# Fitting a nanobody to the mixed surface of AcpK

How does a binder grip a surface that is part charged and part greasy? On AcpK, a polyketide biosynthesis acyl carrier protein from *Bacillus subtilis*, this site combines acidic, basic and hydrophobic side chains across helices and loops. Covering the hydrophobic ones can help, but any polar group buried along the way needs a partner to replace its water.

Target sequence: MDKQRIFEVLITNICEVLPELDGHRFEPEDQLVELGADSVDRAEIITMVLEDLSLKIPRIELSGVKNIGELAEVLYDKVQSA

Starting nanobody: QVQLVESGGGSVQAGGSLRLSCAASGSRVAALNFGWFRQAPGKEREGVAALFLVRDSTYYANSVKGRFTVSLDNAKNTVYLQMNSLKPEDTALYYCAAWPLSQLGLEALGNPDYWGQGTQVTVSA

Predicted starting complex, target first:
């Protein structure tokens, strides 16, 4: 599974939780907090992404990332090692 | 909201080759696995090949192993079935199908969530 598809999986789940972002041009530098995601939104997005990717890892393993580009990179690394 | 559109079917003599295409469009297509099924007249529909993308695994029916190859062009969201060394018994209506990425096992082949319209492949002796 390539990095671009993982980024697209991330985007589709952001838009499920925050539908007002439909049509937004997502950039790797975007931060979920700056896009309007509160702590409940961020937990929901991560849970849905982990489910889509069949990743059985605690959300805390994703807590060090600065932006959605870094989040996609960590998700890619976890998928490759699963 | 997912659409699957097959193309590339046709008639070919035994020993020939065809490549089927399936263009996938709609919301959440990035979160899908893809596969190919076929149905010959008077027979039950059967799974032919599948891509399980999370773990980069593939499935092939025993009858097509070594002759058929399934692949994905991520940039185009297009799934291919390359069919080589075709036999008259490969004659069927071929369907593109899709199901959630989270479904990793062969049981996912029993009930895909999305289907294309099918494209006919006819192999003459």
């Amino acid at each position: 599974m390539d990095k671009q598809r993982i980024f697209e999986v991330l985007i589709t789940n952001i838009c499920e939780v925050l539908p007002e972002l439909d049509g937004h041009r997502f950039e790797p530098e975007d931060q979920l907090v700056e896009l309007g995601a509160d702590s409940v939104d961020r937990a929901e997005i991560i849970t849905m992404v982990l489910e889509d990717l069949s990743l059985k890892i605690p959300r805390i393993e994703l807590s060090g990332v600065k932006n959605i580009g870094e989040l996609a990179e960590v998700l890619y690394d976890k998928v490759q090692s699963a | 909201q997912v659409q699957l559109v097959e193309s590339g079917g046709g008639s070919v003599q035994a020993g020939g080759s065809l490549r089927l295409s399936c263009a996938a469009s709609g919301s959440r297509v990035a979160a899908l696995n893809f596969g190919w099924f076929r149905q010959a007249p008077g027979k039950e529909r059967e799974g032919v090949a599948a891509l399980f993308l999370v773990r980069d695994s593939t499935y092939y029916a025993n009858s097509v192993k070594g002759r058929f190859t399934v692949s994905l062009d991520n940039a185009k969201n297009t799934v291919y079935l390359q069919m080589n060394s075709l036999k008259p018994e490969d004659t069927a209506l071929y369907y593109c199908a899709a199901w959630p990425l989270s479904q990793l096992g062969l049981e996912a082949l029993g009930n895909p969530d999305y289907w294309g319209q099918g494209t006919q492949v006819t192999v003459s002796a």

All structures and outcomes here come from computation, not measurement. Numbering runs sequentially along each chain, not by an antibody scheme. Each step mutates the parent, the best nanobody so far.

## Step 1: Ala31Leu

Versus the parent, Ala31Leu is predicted to bind far worse. Ala31, in CDR1, just grazes the target's Val9 and Asp52, and with leucine no reliable complex emerges. There may be too little room for a larger side chain.

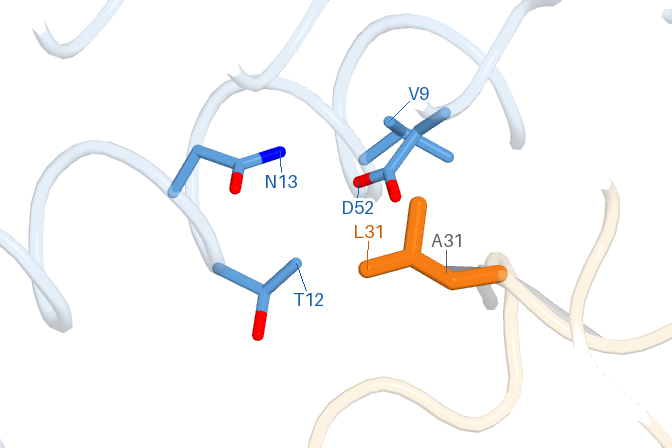
Ala31Leu on the parent's pose, old side chain gray and new orange, with target Val9, Thr12, Asn13 and Asp52 in blue. Each close-up shows one of several predicted models, with close polar atoms joined by dashes; some don't hold up in repeat predictions, and the text doesn't count them.

## Step 2: Val29Leu, Ala31Thr and Val54Ile

This set falls far short of the parent in predicted binding. In the parent, Val29 in CDR1 hydrogen-bonds through its backbone to target Arg5, and Val54 in CDR2 rests on target Leu53. The variant has no dependable pose. Enlarging Ala31 is again a suspect, but the three mutations cannot be separated.

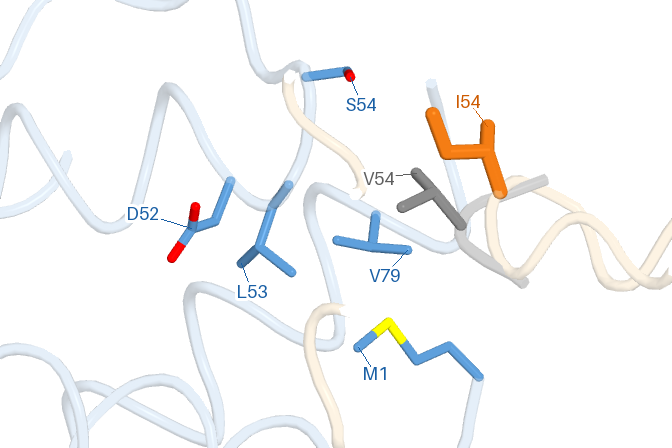
Val54Ile on the parent's pose, near target Met1, Leu53 and Val79.

## Step 3: Arg28Tyr, Ser102Asp and Leu104Ile

Together, these make a much worse predicted binder, with no convincing pose. Arg28 in CDR1 normally contacts the target's Thr12 and Asn13 and forms a salt bridge with its Asp52. In CDR3, Ser102 bonds backbone to backbone with that same aspartate, and Leu104 lies against target Ser54. Removing a positive charge and adding a negative one near Asp52 plausibly hurts, though neither is tested alone.

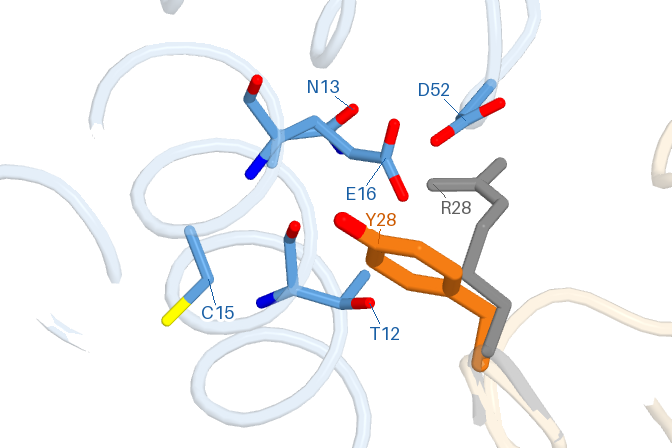
Arg28Tyr on the parent's pose, with target Thr12, Asn13, Glu16 and Asp52.

## Step 4: Ala31Phe

Introduced into this binder, Ala31Phe is a large predicted setback. Alanine's light contact with target Val9 and Asp52 again gives way to an uncertain complex, reinforcing the idea that this spot needs a small residue.

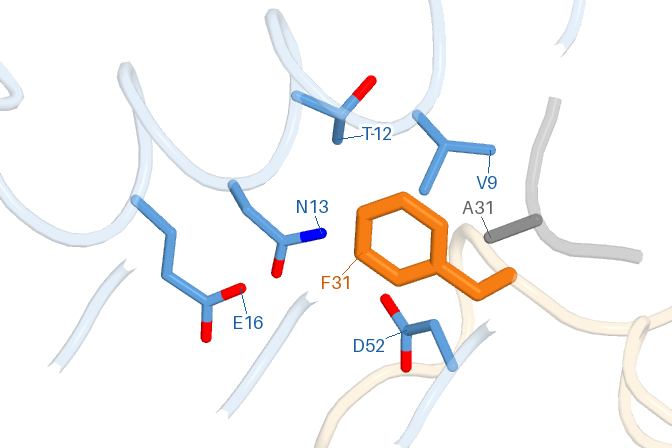
Ala31Phe with target Val9, Asn13 and Asp52.

## Step 5: Arg55Ile

Relative to the parent, Arg55Ile seems to strongly disfavor complex formation in the model. Arg55, in CDR2, only brushes target Ser54, yet the isoleucine variant finds no reliable pose. So faint a contact does not explain the loss.

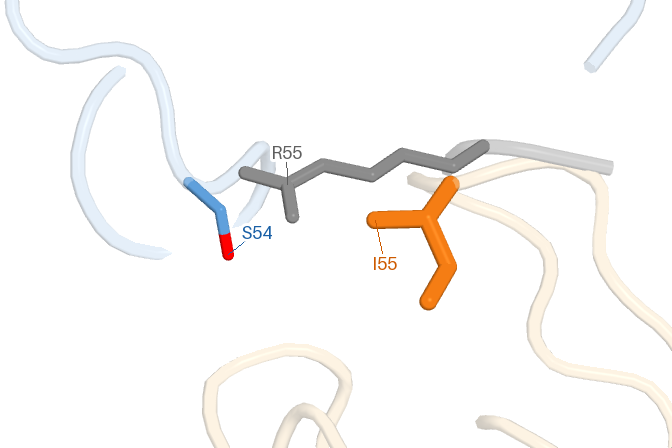
Arg55Ile on the parent's pose, beside target Ser54.

## Step 6: Ser102Arg

Ser102Arg is predicted to bind far better than the parent, and replaces it. Position 102 keeps its backbone bond to target Asp52, loses the one to target Ser54, and now packs against target Glu51. A long, positive side chain probably suits this acidic pair, enough to outweigh also losing the packing of binder Val54 on target Leu53.

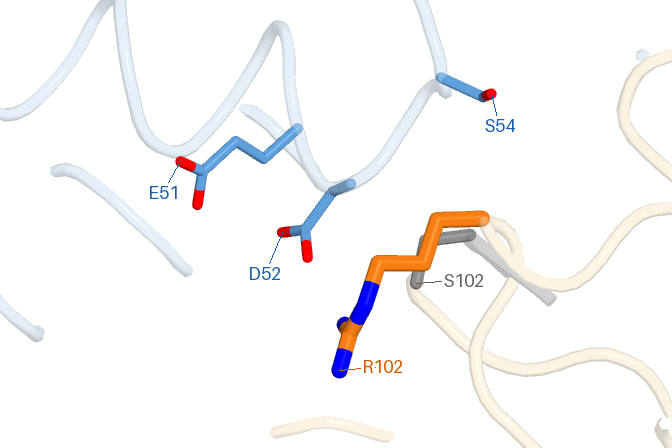
Ser102Arg with target Glu51, Asp52 and Ser54.

## Step 7: Ala30Trp, Val54Ile and Gly105Ser

This trio outperforms the parent in the prediction, and all three carry forward. In CDR1, Trp30 keeps alanine's backbone bond to target Arg5 and packs on the target's Arg5 and Glu8 instead of Glu8 and Val9. A broad ring is well suited to lying against such long side chains.

Ile54 restores packing on target Leu53, and Arg102 gains contact with target Ser54. Position 105 in CDR3 makes no lasting contact before or after. The credit belongs to the set.

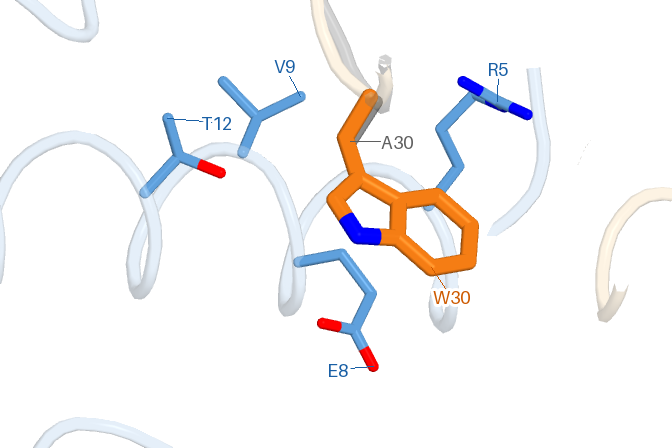
Ala30Trp with target Arg5, Glu8, Val9 and Thr12.

## Step 8: Ile54Leu

Ile54Leu brings essentially no change in predicted binding, so isoleucine stays. Leucine still meets target Leu53 and also reaches target Met1. Framework Asn74 gains packing on target Asp2, while Leu104 slips off target Ser54. This hydrophobic patch appears to accept either isomer.

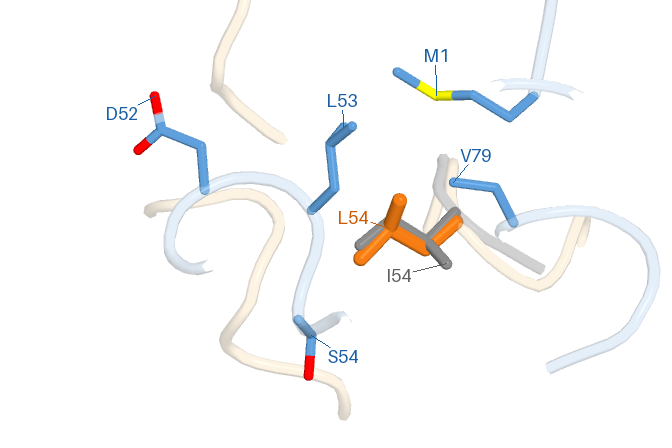
Ile54Leu with target Met1, Leu53 and Val79.

## Step 9: Arg55Met

In this binder, Arg55Met is a major setback for modelled binding, leaving no trustworthy pose. Arg55 now just skims target Ala82, so contacts again offer little explanation. Both replacements tried are uncharged, hinting that the charge matters against this acidic protein, or that arginine supports the loop's shape.

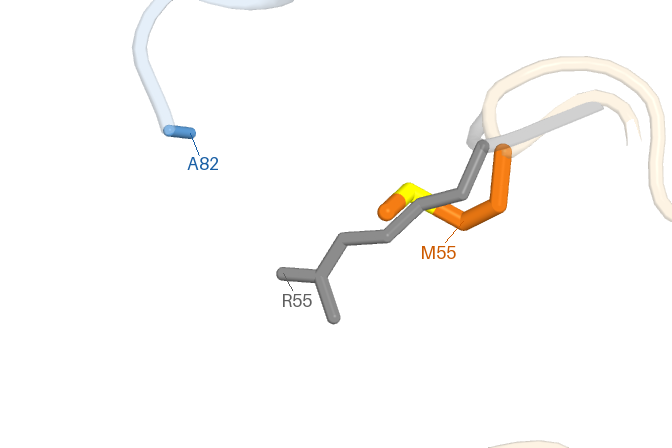
Arg55Met on the parent's pose, near target Ala82.

## Step 10: Gly110Arg

Gly110Arg is predicted to favor complex formation, and the variant becomes the parent. Neither residue at this CDR3 position holds a steady contact with AcpK, although Asn74 gains packing on target Asp2. The benefit may be indirect, through long-range attraction or a less flexible loop.

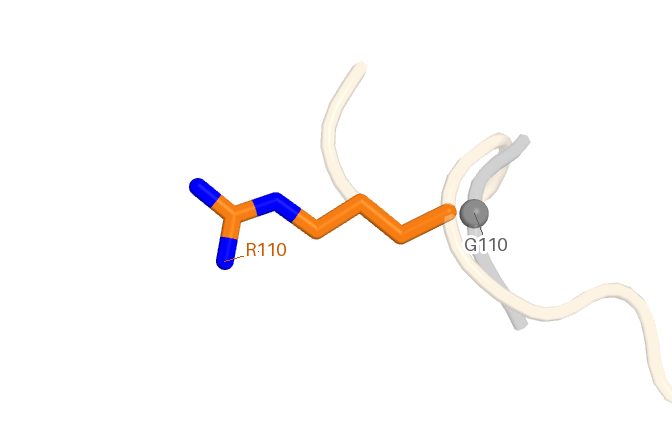
Gly110Arg, with no target residue close enough to draw.

## Step 11: Ser27Arg

Versus the parent, Ser27Arg is expected to bind about equally well, and is not kept. This CDR1 serine grazes target Thr12, and arginine adds only a glancing touch on target Cys15. It forms no salt bridge, and extra positive charge alone is apparently not enough here.

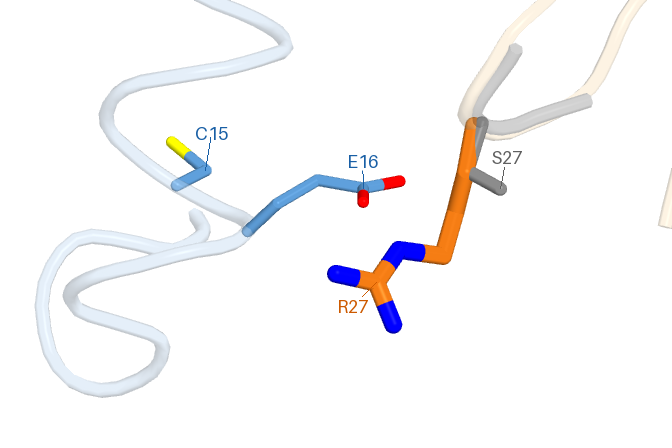
Ser27Arg near target Cys15 and Glu16.

## Step 12: Ile54Phe

Ile54Phe badly underperforms the parent in the prediction. Isoleucine fits against target Leu53, whereas phenylalanine yields no credible pose. Since leucine is tolerated, the ring's size or rigidity is the likely problem.

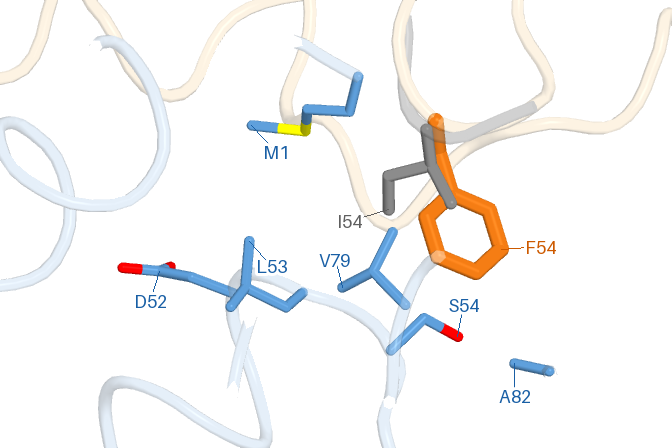
Ile54Phe on the parent's pose, with target Met1, Leu53 and Val79.

## Step 13: Leu53Phe

Leu53Phe, in the nanobody's CDR2, gives a far worse predicted binder. Leucine packs on target Arg5, but phenylalanine meets target Gln4 in a shifted pose. Arg5 also loses its hydrogen bonds to binder Val29 and framework Asn77, and its packing with Asn74. The ring seems to dislodge a whole network.

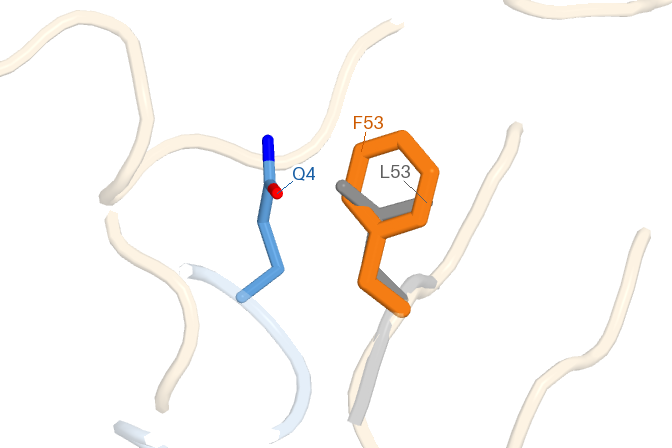
Leu53Phe beside target Gln4, with the parent laid onto the new pose.

## Step 14: Trp30Gln, Ile54Leu and Leu101Phe

This combination is a large setback for computed binding. Gln30 keeps the backbone bond to target Arg5 but packs on target Glu8 and Val9, as alanine did. Leu54 holds target Leu53, which Phe101 in CDR3 now reaches in addition to target Met1.

Ala31 gains packing on target Asp52, but binder Leu53 leaves target Arg5, and Arg28 loses a salt bridge it has acquired with target Glu16. Ile54Leu was neutral earlier, so suspicion falls on the other two mutations.

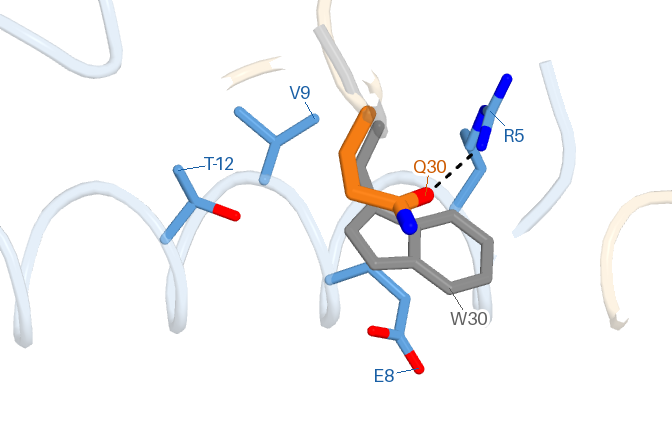
Trp30Gln with target Arg5, Glu8, Val9 and Thr12.

## Step 15: Val29Trp

Relative to the parent, Val29Trp is modelled to disfavor complex formation. Position 29 loses its backbone bond to target Arg5 and scarcely touches it, while Asn74 stops packing on target Asp2 and Arg5. The bulky ring probably pulls the backbone out of place.

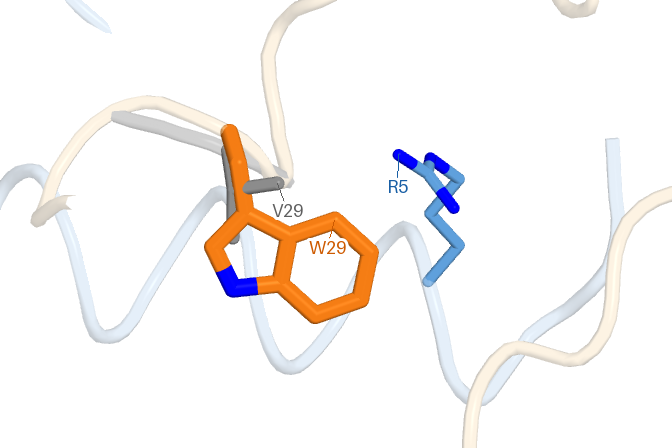
Val29Trp beside target Arg5.

## Step 16: Arg28Ala, Leu101Pro and Leu104Ile

This variant is predicted to bind far worse, with no reliable pose. Alanine cannot form Arg28's salt bridges to target Glu16 and Asp52. Proline may distort CDR3 where Leu101 covers target Met1, and isoleucine reshapes the side chain facing target Ser54. Any of the three could contribute.

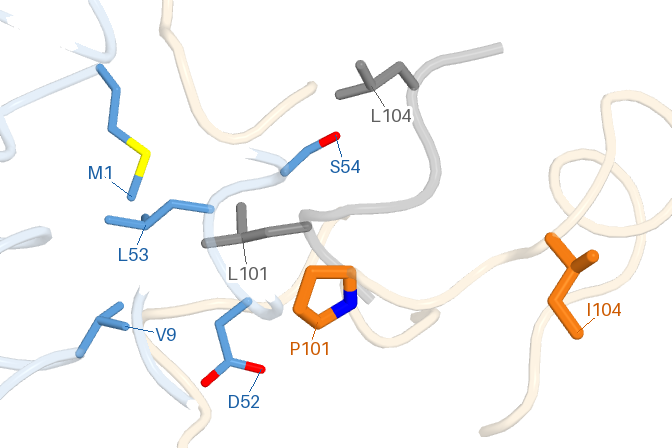
Leu101Pro and Leu104Ile on the parent's pose, with target Met1, Leu53 and Ser54.

## What AcpK asks of a binder

The best design comes from step 10 and carries Ala30Trp, Val54Ile, Ser102Arg, Gly105Ser and Gly110Arg. Its modelled interface is confident, and its predicted binding is far better than the starting nanobody's.

Final nanobody: QVQLVESGGGSVQAGGSLRLSCAASGSRVWALNFGWFRQAPGKEREGVAALFLIRDSTYYANSVKGRFTVSLDNAKNTVYLQMNSLKPEDTALYYCAAWPLRQLSLEALRNPDYWGQGTQVTVSA

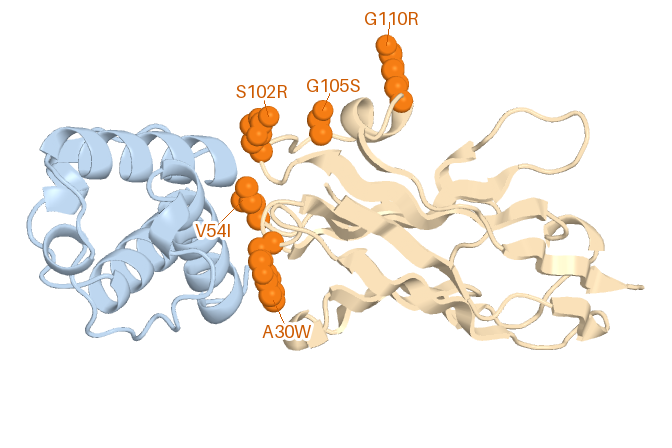
The final complex, with AcpK pale blue, the nanobody pale orange and the mutated side chains as orange spheres.

The predictions favor arginines aimed at the target's acids. Binder Arg28 bridges Glu16 and Asp52, while Arg102 ends up holding Asp52 through both a backbone bond and a salt bridge. Arginine is also preferred at binder positions 55 and 110, for less clear reasons.

They also favor surrounding target Arg5, with hydrogen bonds from the backbones of binder Val29 and Trp30 and from Asn74 and Asn77, plus packing from Trp30 and the binder's Leu53. Elsewhere, medium aliphatic side chains serve well: isoleucine or leucine at 54 against target Leu53, Leu101 on target Met1, and Leu104 on target Ser54.

The changes to avoid, by these predictions, are enlarging Ala31, putting bulky rings at binder positions 29, 53 or 54, and trading Arg55 for a hydrophobic residue.